Side chains at the interface of a nanobody and a tetratricopeptide repeat protein

The target is a tetratricopeptide repeat-containing protein from Pseudomonadota, possibly a single domain of it, with this sequence: MTFKSIARNSLVTSILALCTPVFAAEPTIHEVYVAAEAGRYDEAQSMMDQVLLAHPNSATAHFVEAELLAKQGKFAAARLSLATAEQLSPGLPKVKPDAVRKLKSLLASGTAVESGR

The site is mostly helical, with some loop residues, and mixes charged, polar and nonpolar side chains. The binder is a 123-residue nanobody, which starts as: QVQLVESGGGLVQAGGSLRLSCAASGRTSSIYPTAWFRQAPGKEREFVAAVNRGGSTSYADSVKGRFTISRDNAKNTVFLQMNSLKPEDTAVYYCAALVKIPTGGSYTFSLYWGQGTQVTVSS

Predicted structure:
């Protein structure tokens, strides 16, 4: 048992697991980063997909998706997610410029690797 | 104008298998990710599986190893292969997809749901 799984979770109030529906384990972007930094990409991707379904218009969420895809070497998909983030919030003012530049640099080098066939 | 239609549900005995299909009609070039959810009586809708634009798949812990999501892009169809079914898998299964909605010279996304298909697993 870990306190991290229940510390101030955003679960909508239900304490009766079988009778009161909650989106159990609605993940946060922080949890996505933690899993990704640990190299647990399957886990991170599962959480990221749920974040996107719950918050489809969050430019930050689409940016984090792009970062996660790029870390997995999925650069074409990462570019689509970055473009989506920029479409939703032009200039990405809520994302640090260094993070944007770092991602774009990774995608540029990844184009050579991904299409190096 | 996008519509999502689930099919393939039914009654099956525990340990059995079913294959669900979700066909998208209309303009579906904007779907990210495509997912299955389910809702059992008296419960809120819960995530089951997703396939994202990178081609990766993800699963709820309760179905991992038993269910497989896949996508046929040519047919605009998403599938859920459900093996080793248990009575607790009994639910209405819904497919869901993000659809691009033009808004004020740009676009946003809306989550579209199908009508659902009933899966009943008898013990």
């Amino acid at each position: 048992m870990t306190f991290k799984s229940i510390a101030r979770n955003s679960l909508v109030t239900s304490i009766l697991a079988l009778c009161t529906p909650v989106f159990a384990a609605e993940p946060t972007i922080h949890e996505v980063y933690v899993a990704a930094e640990a190299g647990r990409y399957d886990e991170a991707q599962s959480m990221m997909d749920q974040v996107l379904l719950a918050h489809p218009n969050s430019a930050t969420a689409h940016f984090v998706e792009a970062e996660l895809l790029a870390k997995q070497g999925k650069f074409a998909a990462a570019r689509l997610s970055l473009a989506t983030a920029e479409q939703l919030s032009p200039g990405l003012p809520k994302v640090k410029p260094d993070a944007v530049r770092k991602l774009k640099s990774l995608l540029a080098s990844g184009t050579a690797v991904e299409s190096g066939r | 104008q996008v519509q999502l239609v689930e099919s393939g549900g039914g009654l099956v005995q525990a340990g059995g298998s079913l294959r669900l299909s979700c066909a998208a009609s209309g303009r579906t070039s904007s779907i990210y990710p495509t997912a299955w959810f389910r809702q059992a009586p008296g419960k809120e809708r819960e995530f089951v599986a997703a396939v994202n634009r990178g081609g990766s798949t993800s699963y709820a812990d309760s179905v991992k190893g038993r269910f497989t999501i896949s996508r046929d892009n040519a047919k605009n169809t998403v599938f859920l292969q459900m093996n080793s079914l248990k009575p607790e898998d009994t639910a209405v299964y819904y497919c869901a997809a993000l659809v691009k909605i033009p808004t004020g010279g740009s676009y946003t996304f809306s989550l579209y749901w199908g009508q659902g298909t009933q899966v009943t697993v008898s013990s």

Residues are numbered sequentially along each chain, not by an antibody scheme. All structures and outcomes here are computed, and none is measured. Each round alters the best design so far, called the reference, and is compared with it.

Round 1 puts leucine in place of Tyr107, a residue in the binder's CDR3 loop that rests against target Gln87. The variant ranks worse and is dropped. Leucine touches target Gln87 and Leu88, and the binder's CDR2 loop gains contacts with target Gln45, but binder Thr108 leaves target Asn57. These contacts do not clearly explain the decline.

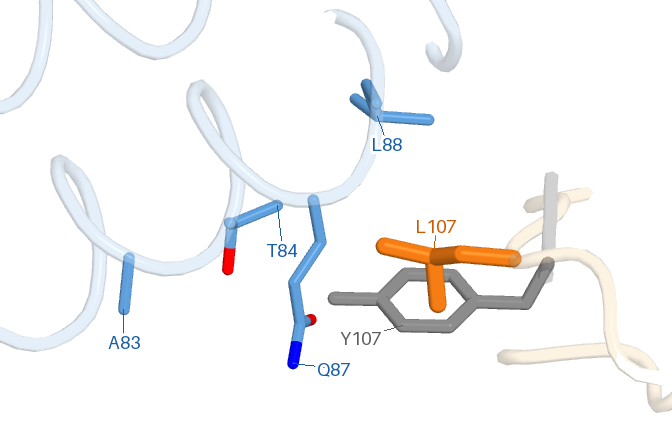
Leucine (orange) in place of binder Tyr107 (gray), with target Ala83, Thr84, Gln87 and Leu88 (blue). Each close-up shows one of several predicted models, with close polar atoms joined by dashes; the text counts only contacts that most of the models share.

Round 2 tries tyrosine in place of Arg53 in CDR2. The arginine lies along target Ala77 and Leu80, hydrogen bonding to that leucine's backbone and to target Ser81 and Thr84. The substitution is predicted to be severely damaging. The binder can no longer be placed reliably, perhaps because a rigid ring cannot follow the helix as a flexible arginine does.

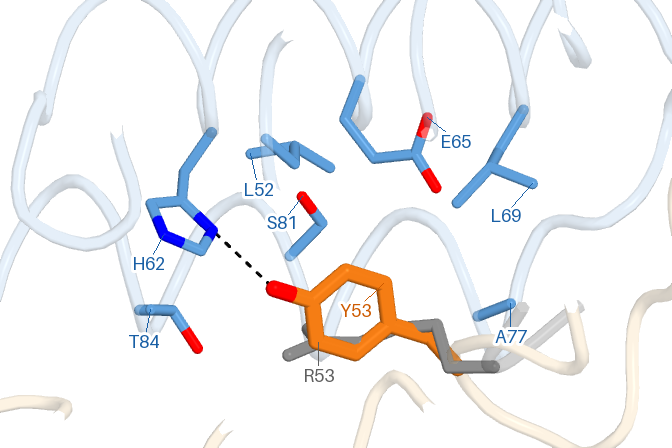
Tyrosine in place of binder Arg53, near target Ala77, Ser81 and Thr84.

Round 3 puts proline in place of Tyr107, the neighbor of target Gln87. This design ranks far lower, and its position on the target is uncertain. Proline removes the aromatic ring and constrains the backbone, so it may distort CDR3 in a way that leucine does not.

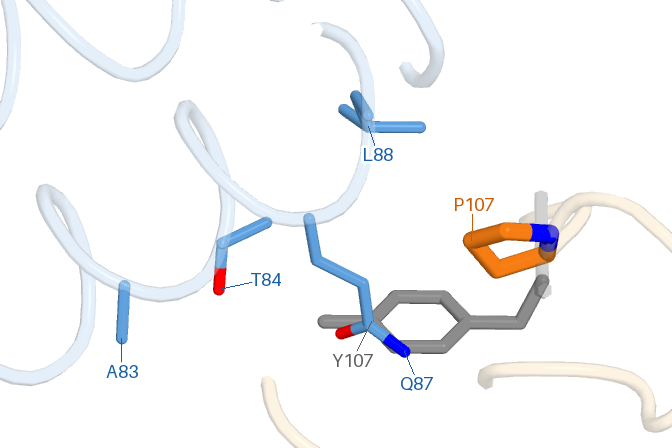
Proline in place of binder Tyr107, near target Gln87 and Leu88.

Round 4 combines leucine in place of Gly54, glutamine in place of Tyr107 and phenylalanine in place of Leu111. The CDR2 glycine grazes target Leu69, Lys74 and Ala77, while in CDR3 the tyrosine meets target Gln87 and the leucine just reaches target Leu53. By the model, the variant is much less likely to bind. No dependable arrangement emerges, and the blame cannot be assigned to any one substitution.

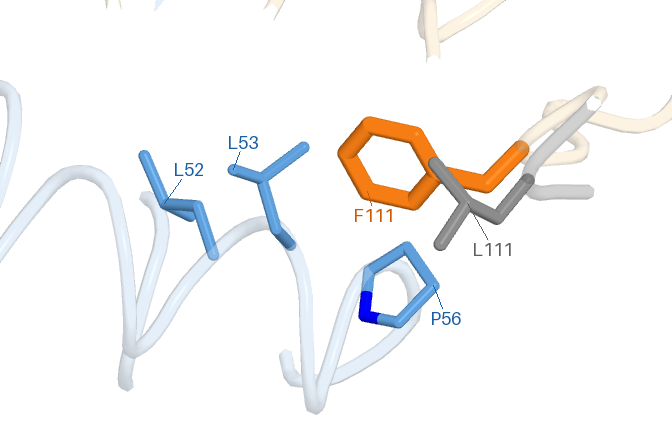
Phenylalanine in place of binder Leu111, overlaid on the reference pose near target Leu52, Leu53 and Pro56.

Round 5 places aspartate in place of Asn52, a CDR2 residue that touches target Gln45 and hydrogen bonds to target Asp49. The result ranks far worse, with no trustworthy structure of the complex. Although the shape hardly changes, an amide that can donate hydrogen bonds becomes a carboxylate, which the target's aspartate probably repels.

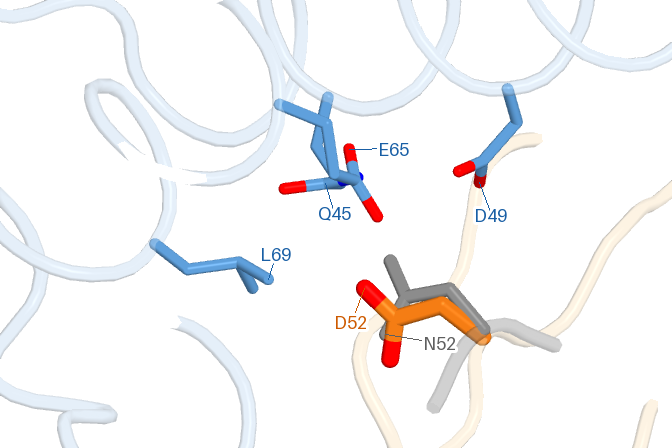
Aspartate in place of binder Asn52, overlaid on the reference pose near target Gln45, Asp49 and Glu65.

Round 6 has tyrosine in place of Ser58 in CDR2. The serine sits against target Ser46 and also hydrogen bonds to target Asp49. The design ranks much lower and has no well-defined placement. Tyrosine keeps a hydroxyl but carries it beyond a bulky ring, probably too far out to preserve the bond.

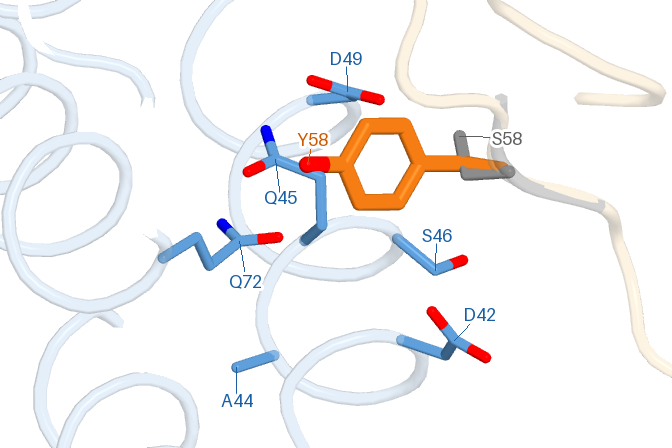
Tyrosine in place of binder Ser58, overlaid on the reference pose near target Ser46 and Asp49.

Round 7 brings glutamine in place of Asn52, serine in place of Thr108 and methionine in place of Leu111. The asparagine contacts target Gln45 and Asp49, the CDR3 threonine meets target Asn57, and the leucine brushes target Leu53. Together they are predicted to be highly damaging, and the new contacts cannot be read reliably. A longer amide at position 52 might miss its partner, but that change is not tested alone.

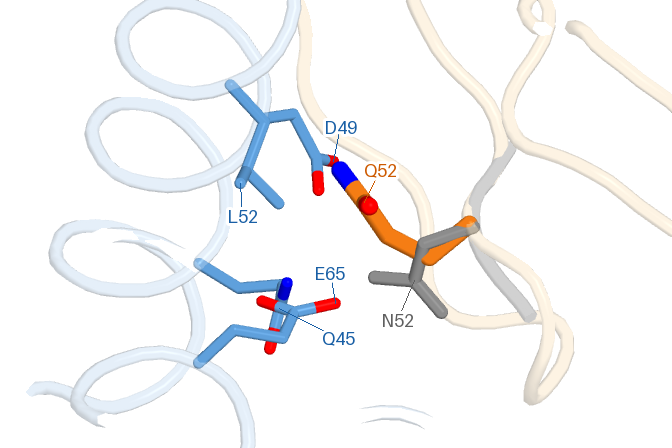
Glutamine in place of binder Asn52, overlaid on the reference pose near target Gln45 and Asp49.

Round 8 tests tryptophan in place of Gly54, which only skims target Leu69, Lys74 and Ala77. Binding becomes far less likely, by the model, and the binder's position is unresolved. The largest side chain may simply not fit this version of CDR2. The starting design is still the reference.

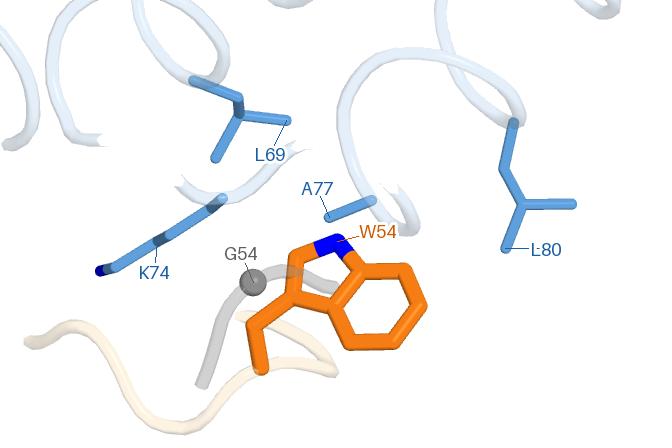
Tryptophan in place of binder Gly54, near target Leu69, Lys74, Ala77 and Leu80.

Round 9 puts isoleucine in place of Ser56, a CDR2 residue that hydrogen bonds to target Lys74. The variant ranks better and becomes the reference. Isoleucine gives up that bond and nestles against target Gln45, Gln72 and Lys74. Binder Asn52 now hydrogen bonds to target Gln45 instead of packing against it, binder Ser58 reaches the same glutamine, and binder Thr108 leaves target Asn57. Lysine and glutamine have hydrocarbon stems beneath their polar tips, and covering these plausibly outweighs the lost bond.

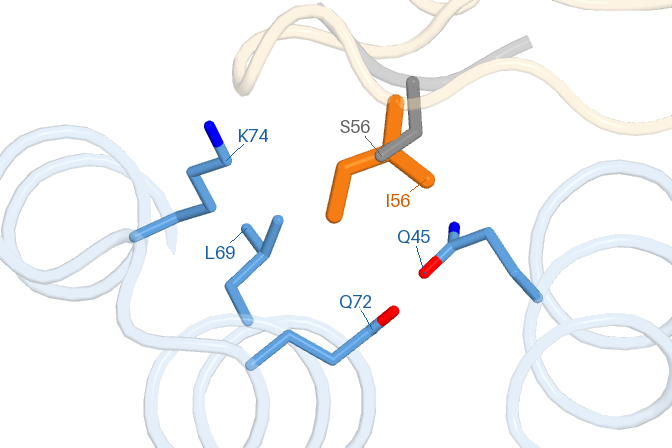
Isoleucine in place of binder Ser56, near target Gln45, Gln72 and Lys74.

Round 10 tries leucine in place of Phe109 in CDR3. In the reference, the phenylalanine touches target Pro56, His62 and Thr84, and its backbone hydrogen bonds to target Asn57. The substitution is predicted to be tolerated, ranking about the same, and the reference stands. Leucine keeps only the proline contact and the backbone bond, which suggests that the ring's further reach adds little.

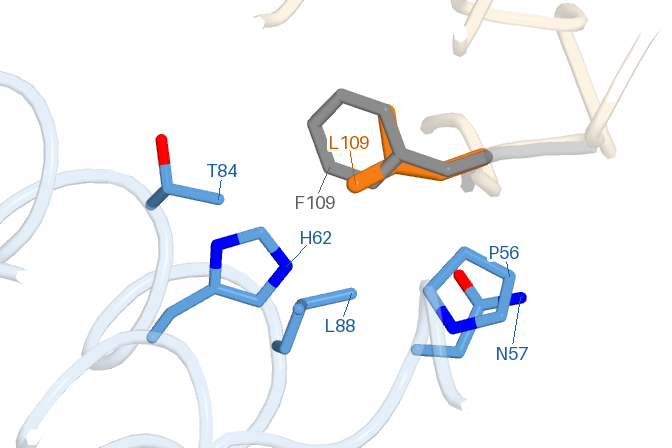
Leucine in place of binder Phe109, near target Pro56, Asn57, His62 and Thr84.

Round 11 combines tyrosine in place of Arg53 with two CDR3 substitutions, lysine in place of Leu98 and lysine in place of Ser106. The arginine engages target Ala77, Leu80, Ser81 and Thr84, the leucine lies against target Leu52, Leu53 and Pro56, and the serine hydrogen bonds to target Gln87. The combination ranks far worse and yields no reliable complex. The tyrosine is already damaging alone in round 2, and a charge at position 98 may suit its nonpolar neighbors poorly.

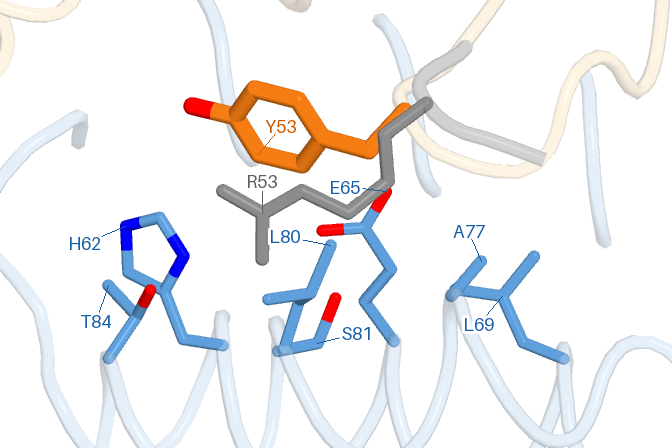
Tyrosine in place of binder Arg53, overlaid on the reference pose near target Ala77, Leu80, Ser81 and Thr84.

Round 12 brings leucine in place of Arg53, alanine in place of Ser58 and valine in place of Tyr107. Each old residue makes hydrogen bonds: the arginine to target Leu80, Ser81 and Thr84, the serine to target Asp49, and the tyrosine, through its backbone, to target Gln87. This design ranks far lower. Leucine touches target Ala77 and Leu80, alanine target Ser46, and valine target Gln87, but all those bonds are gone. Binder Ser106 also loses target Gln87, and binder Pro33 loses target Asp49. Removing so much polar contact without replacement is a likely cause.

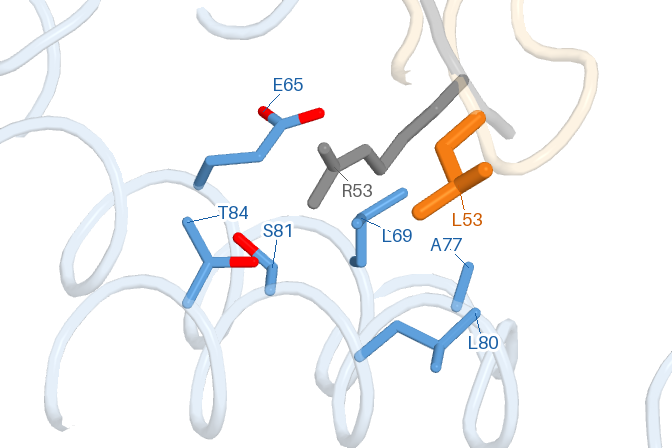
Leucine in place of binder Arg53, near target Ala77, Leu80, Ser81 and Thr84.

Round 13 combines arginine in place of Pro33, valine in place of Arg53 and leucine in place of Phe109. The proline, in CDR1, rests on target Asp49, Leu52 and Leu53. The old arginine hydrogen bonds to target Leu80, Ser81 and Thr84, and the phenylalanine contacts target Pro56, Asn57, His62 and Thr84. The set is predicted to be advantageous, and all three substitutions enter the reference.

Binder Arg33 forms salt bridges with target Asp49 and Glu65 and touches target Leu52. Valine meets only target Leu80, while leucine keeps target Pro56 and Asn57. Binder Tyr32 now lies against target His62 and Thr84, hydrogen bonding to the latter, although binder Asn52 loses its bond to target Gln45 and binder Ile56 leaves target Gln72. The new charge pairing may more than repay the bonds lost at position 53, but this round cannot separate the contributions.

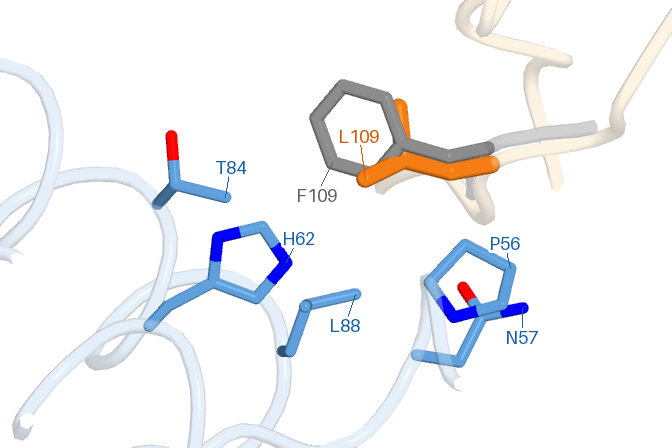
Leucine in place of binder Phe109, with target Pro56, Asn57, His62, Thr84 and Leu88.

Round 14 puts proline back in place of Arg33, the partner of target Asp49 and Glu65. The variant ranks far worse, so arginine stays. Proline touches target Leu52 and Leu53, but the salt bridges vanish, as do the contacts of binder Tyr32 with target His62 and Thr84. Binder Ile56 regains target Gln72 and binder Leu109 reaches target His62, without making up the loss. This single reversal shows that the reference depends on Arg33, probably for its charge and perhaps for its effect on the neighboring tyrosine.

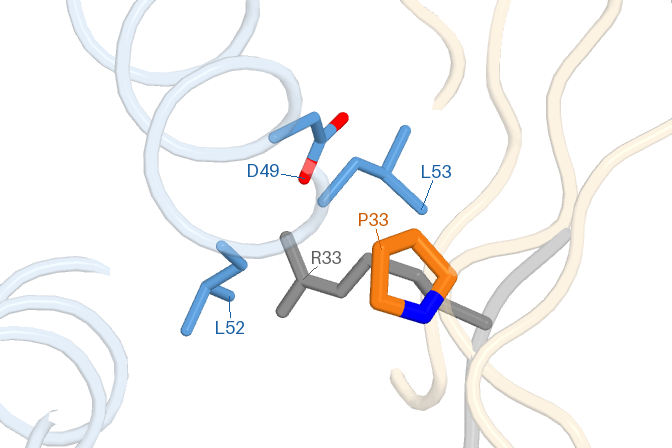
Proline in place of binder Arg33, with the reference binder overlaid on the new pose near target Asp49, Leu52 and Leu53.

Round 15 tests phenylalanine in place of Gly54, which now lightly touches target Ala77 and Leu80. This design is more likely to bind, by the model, and becomes the reference. The ring covers target Ala76, Ala77 and Leu80. Binder Tyr32 gains contact with that leucine as binder Val53 loses it, while binder Arg33 leaves target Leu52 and binder Asn52 loses a hydrogen bond to target Glu65. Small alanines probably offer a ring a shallow, nonpolar bed. The contrast with tryptophan in round 8 could reflect ring size or changed neighbors, including valine at position 53, and the leucine of round 4 is confounded by other substitutions.

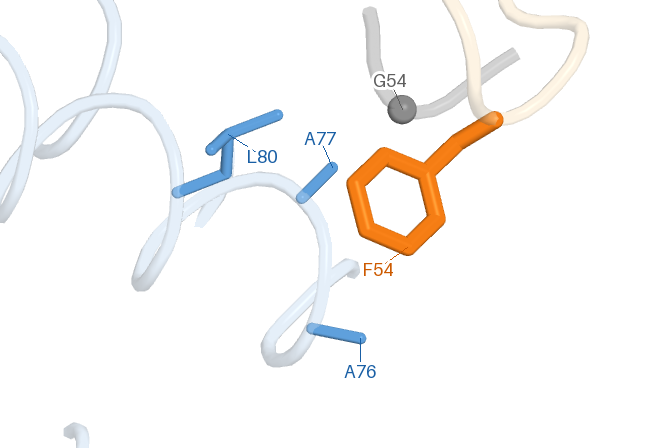
Phenylalanine in place of binder Gly54, near target Ala76, Ala77 and Leu80.

Round 16 tries aspartate in place of Ser106, which hydrogen bonds to target Gln87. The ranking is essentially unchanged, and serine is kept. Aspartate preserves the bond and also packs against the glutamine, so either small polar residue appears to serve.

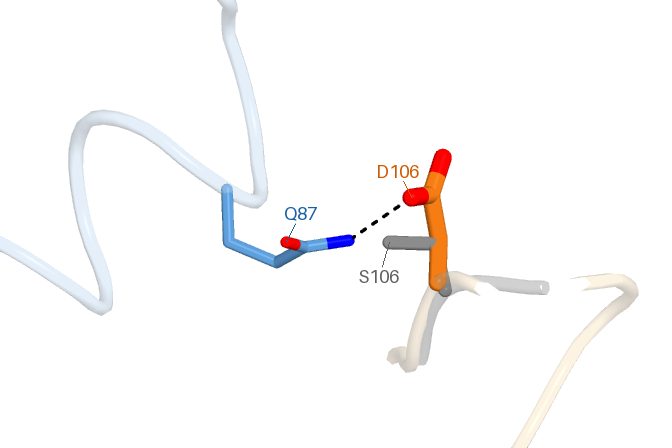
Aspartate in place of binder Ser106, beside target Gln87.

The best design overall comes from round 15 and carries Arg33, Val53, Phe54, Ile56 and Leu109. It ranks far higher than the start, and its interface is predicted with confidence. Its sequence is: QVQLVESGGGLVQAGGSLRLSCAASGRTSSIYRTAWFRQAPGKEREFVAAVNVFGITSYADSVKGRFTISRDNAKNTVFLQMNSLKPEDTAVYYCAALVKIPTGGSYTLSLYWGQGTQVTVSS

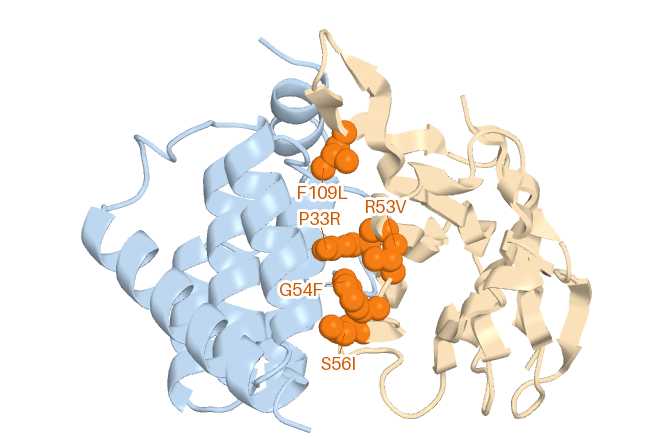
The whole final complex, with the target pale blue, the binder pale orange and the side chains that differ from the start as orange spheres.

For this target, the predictions favor arginine at binder position 33, paired with target Asp49 and Glu65. They also favor phenylalanine at 54, over target Ala76, Ala77 and Leu80, and isoleucine at 56, against target Gln45 and Lys74. In the modelled complex, binder Tyr32 meets target His62, Leu80 and Thr84, binder Phe37, Phe47 and Leu98 gather around target Leu53, and binder Lys64 pairs with target Asp42, although none of these is tested alone.

The predictions further favor keeping the binder's Asn52, its small hydrogen-bonding Ser58 and its aromatic Tyr107, while position 109 accepts phenylalanine or leucine and position 106 serine or aspartate. They argue against aspartate at 52, tyrosine at 53 or 58, leucine or proline at 107 and, at least in the starting design, tryptophan at 54. Replacing binder Arg53 fares well only in designs that carry Arg33, so giving up its hydrogen bonds with nothing in return is predicted to be costly.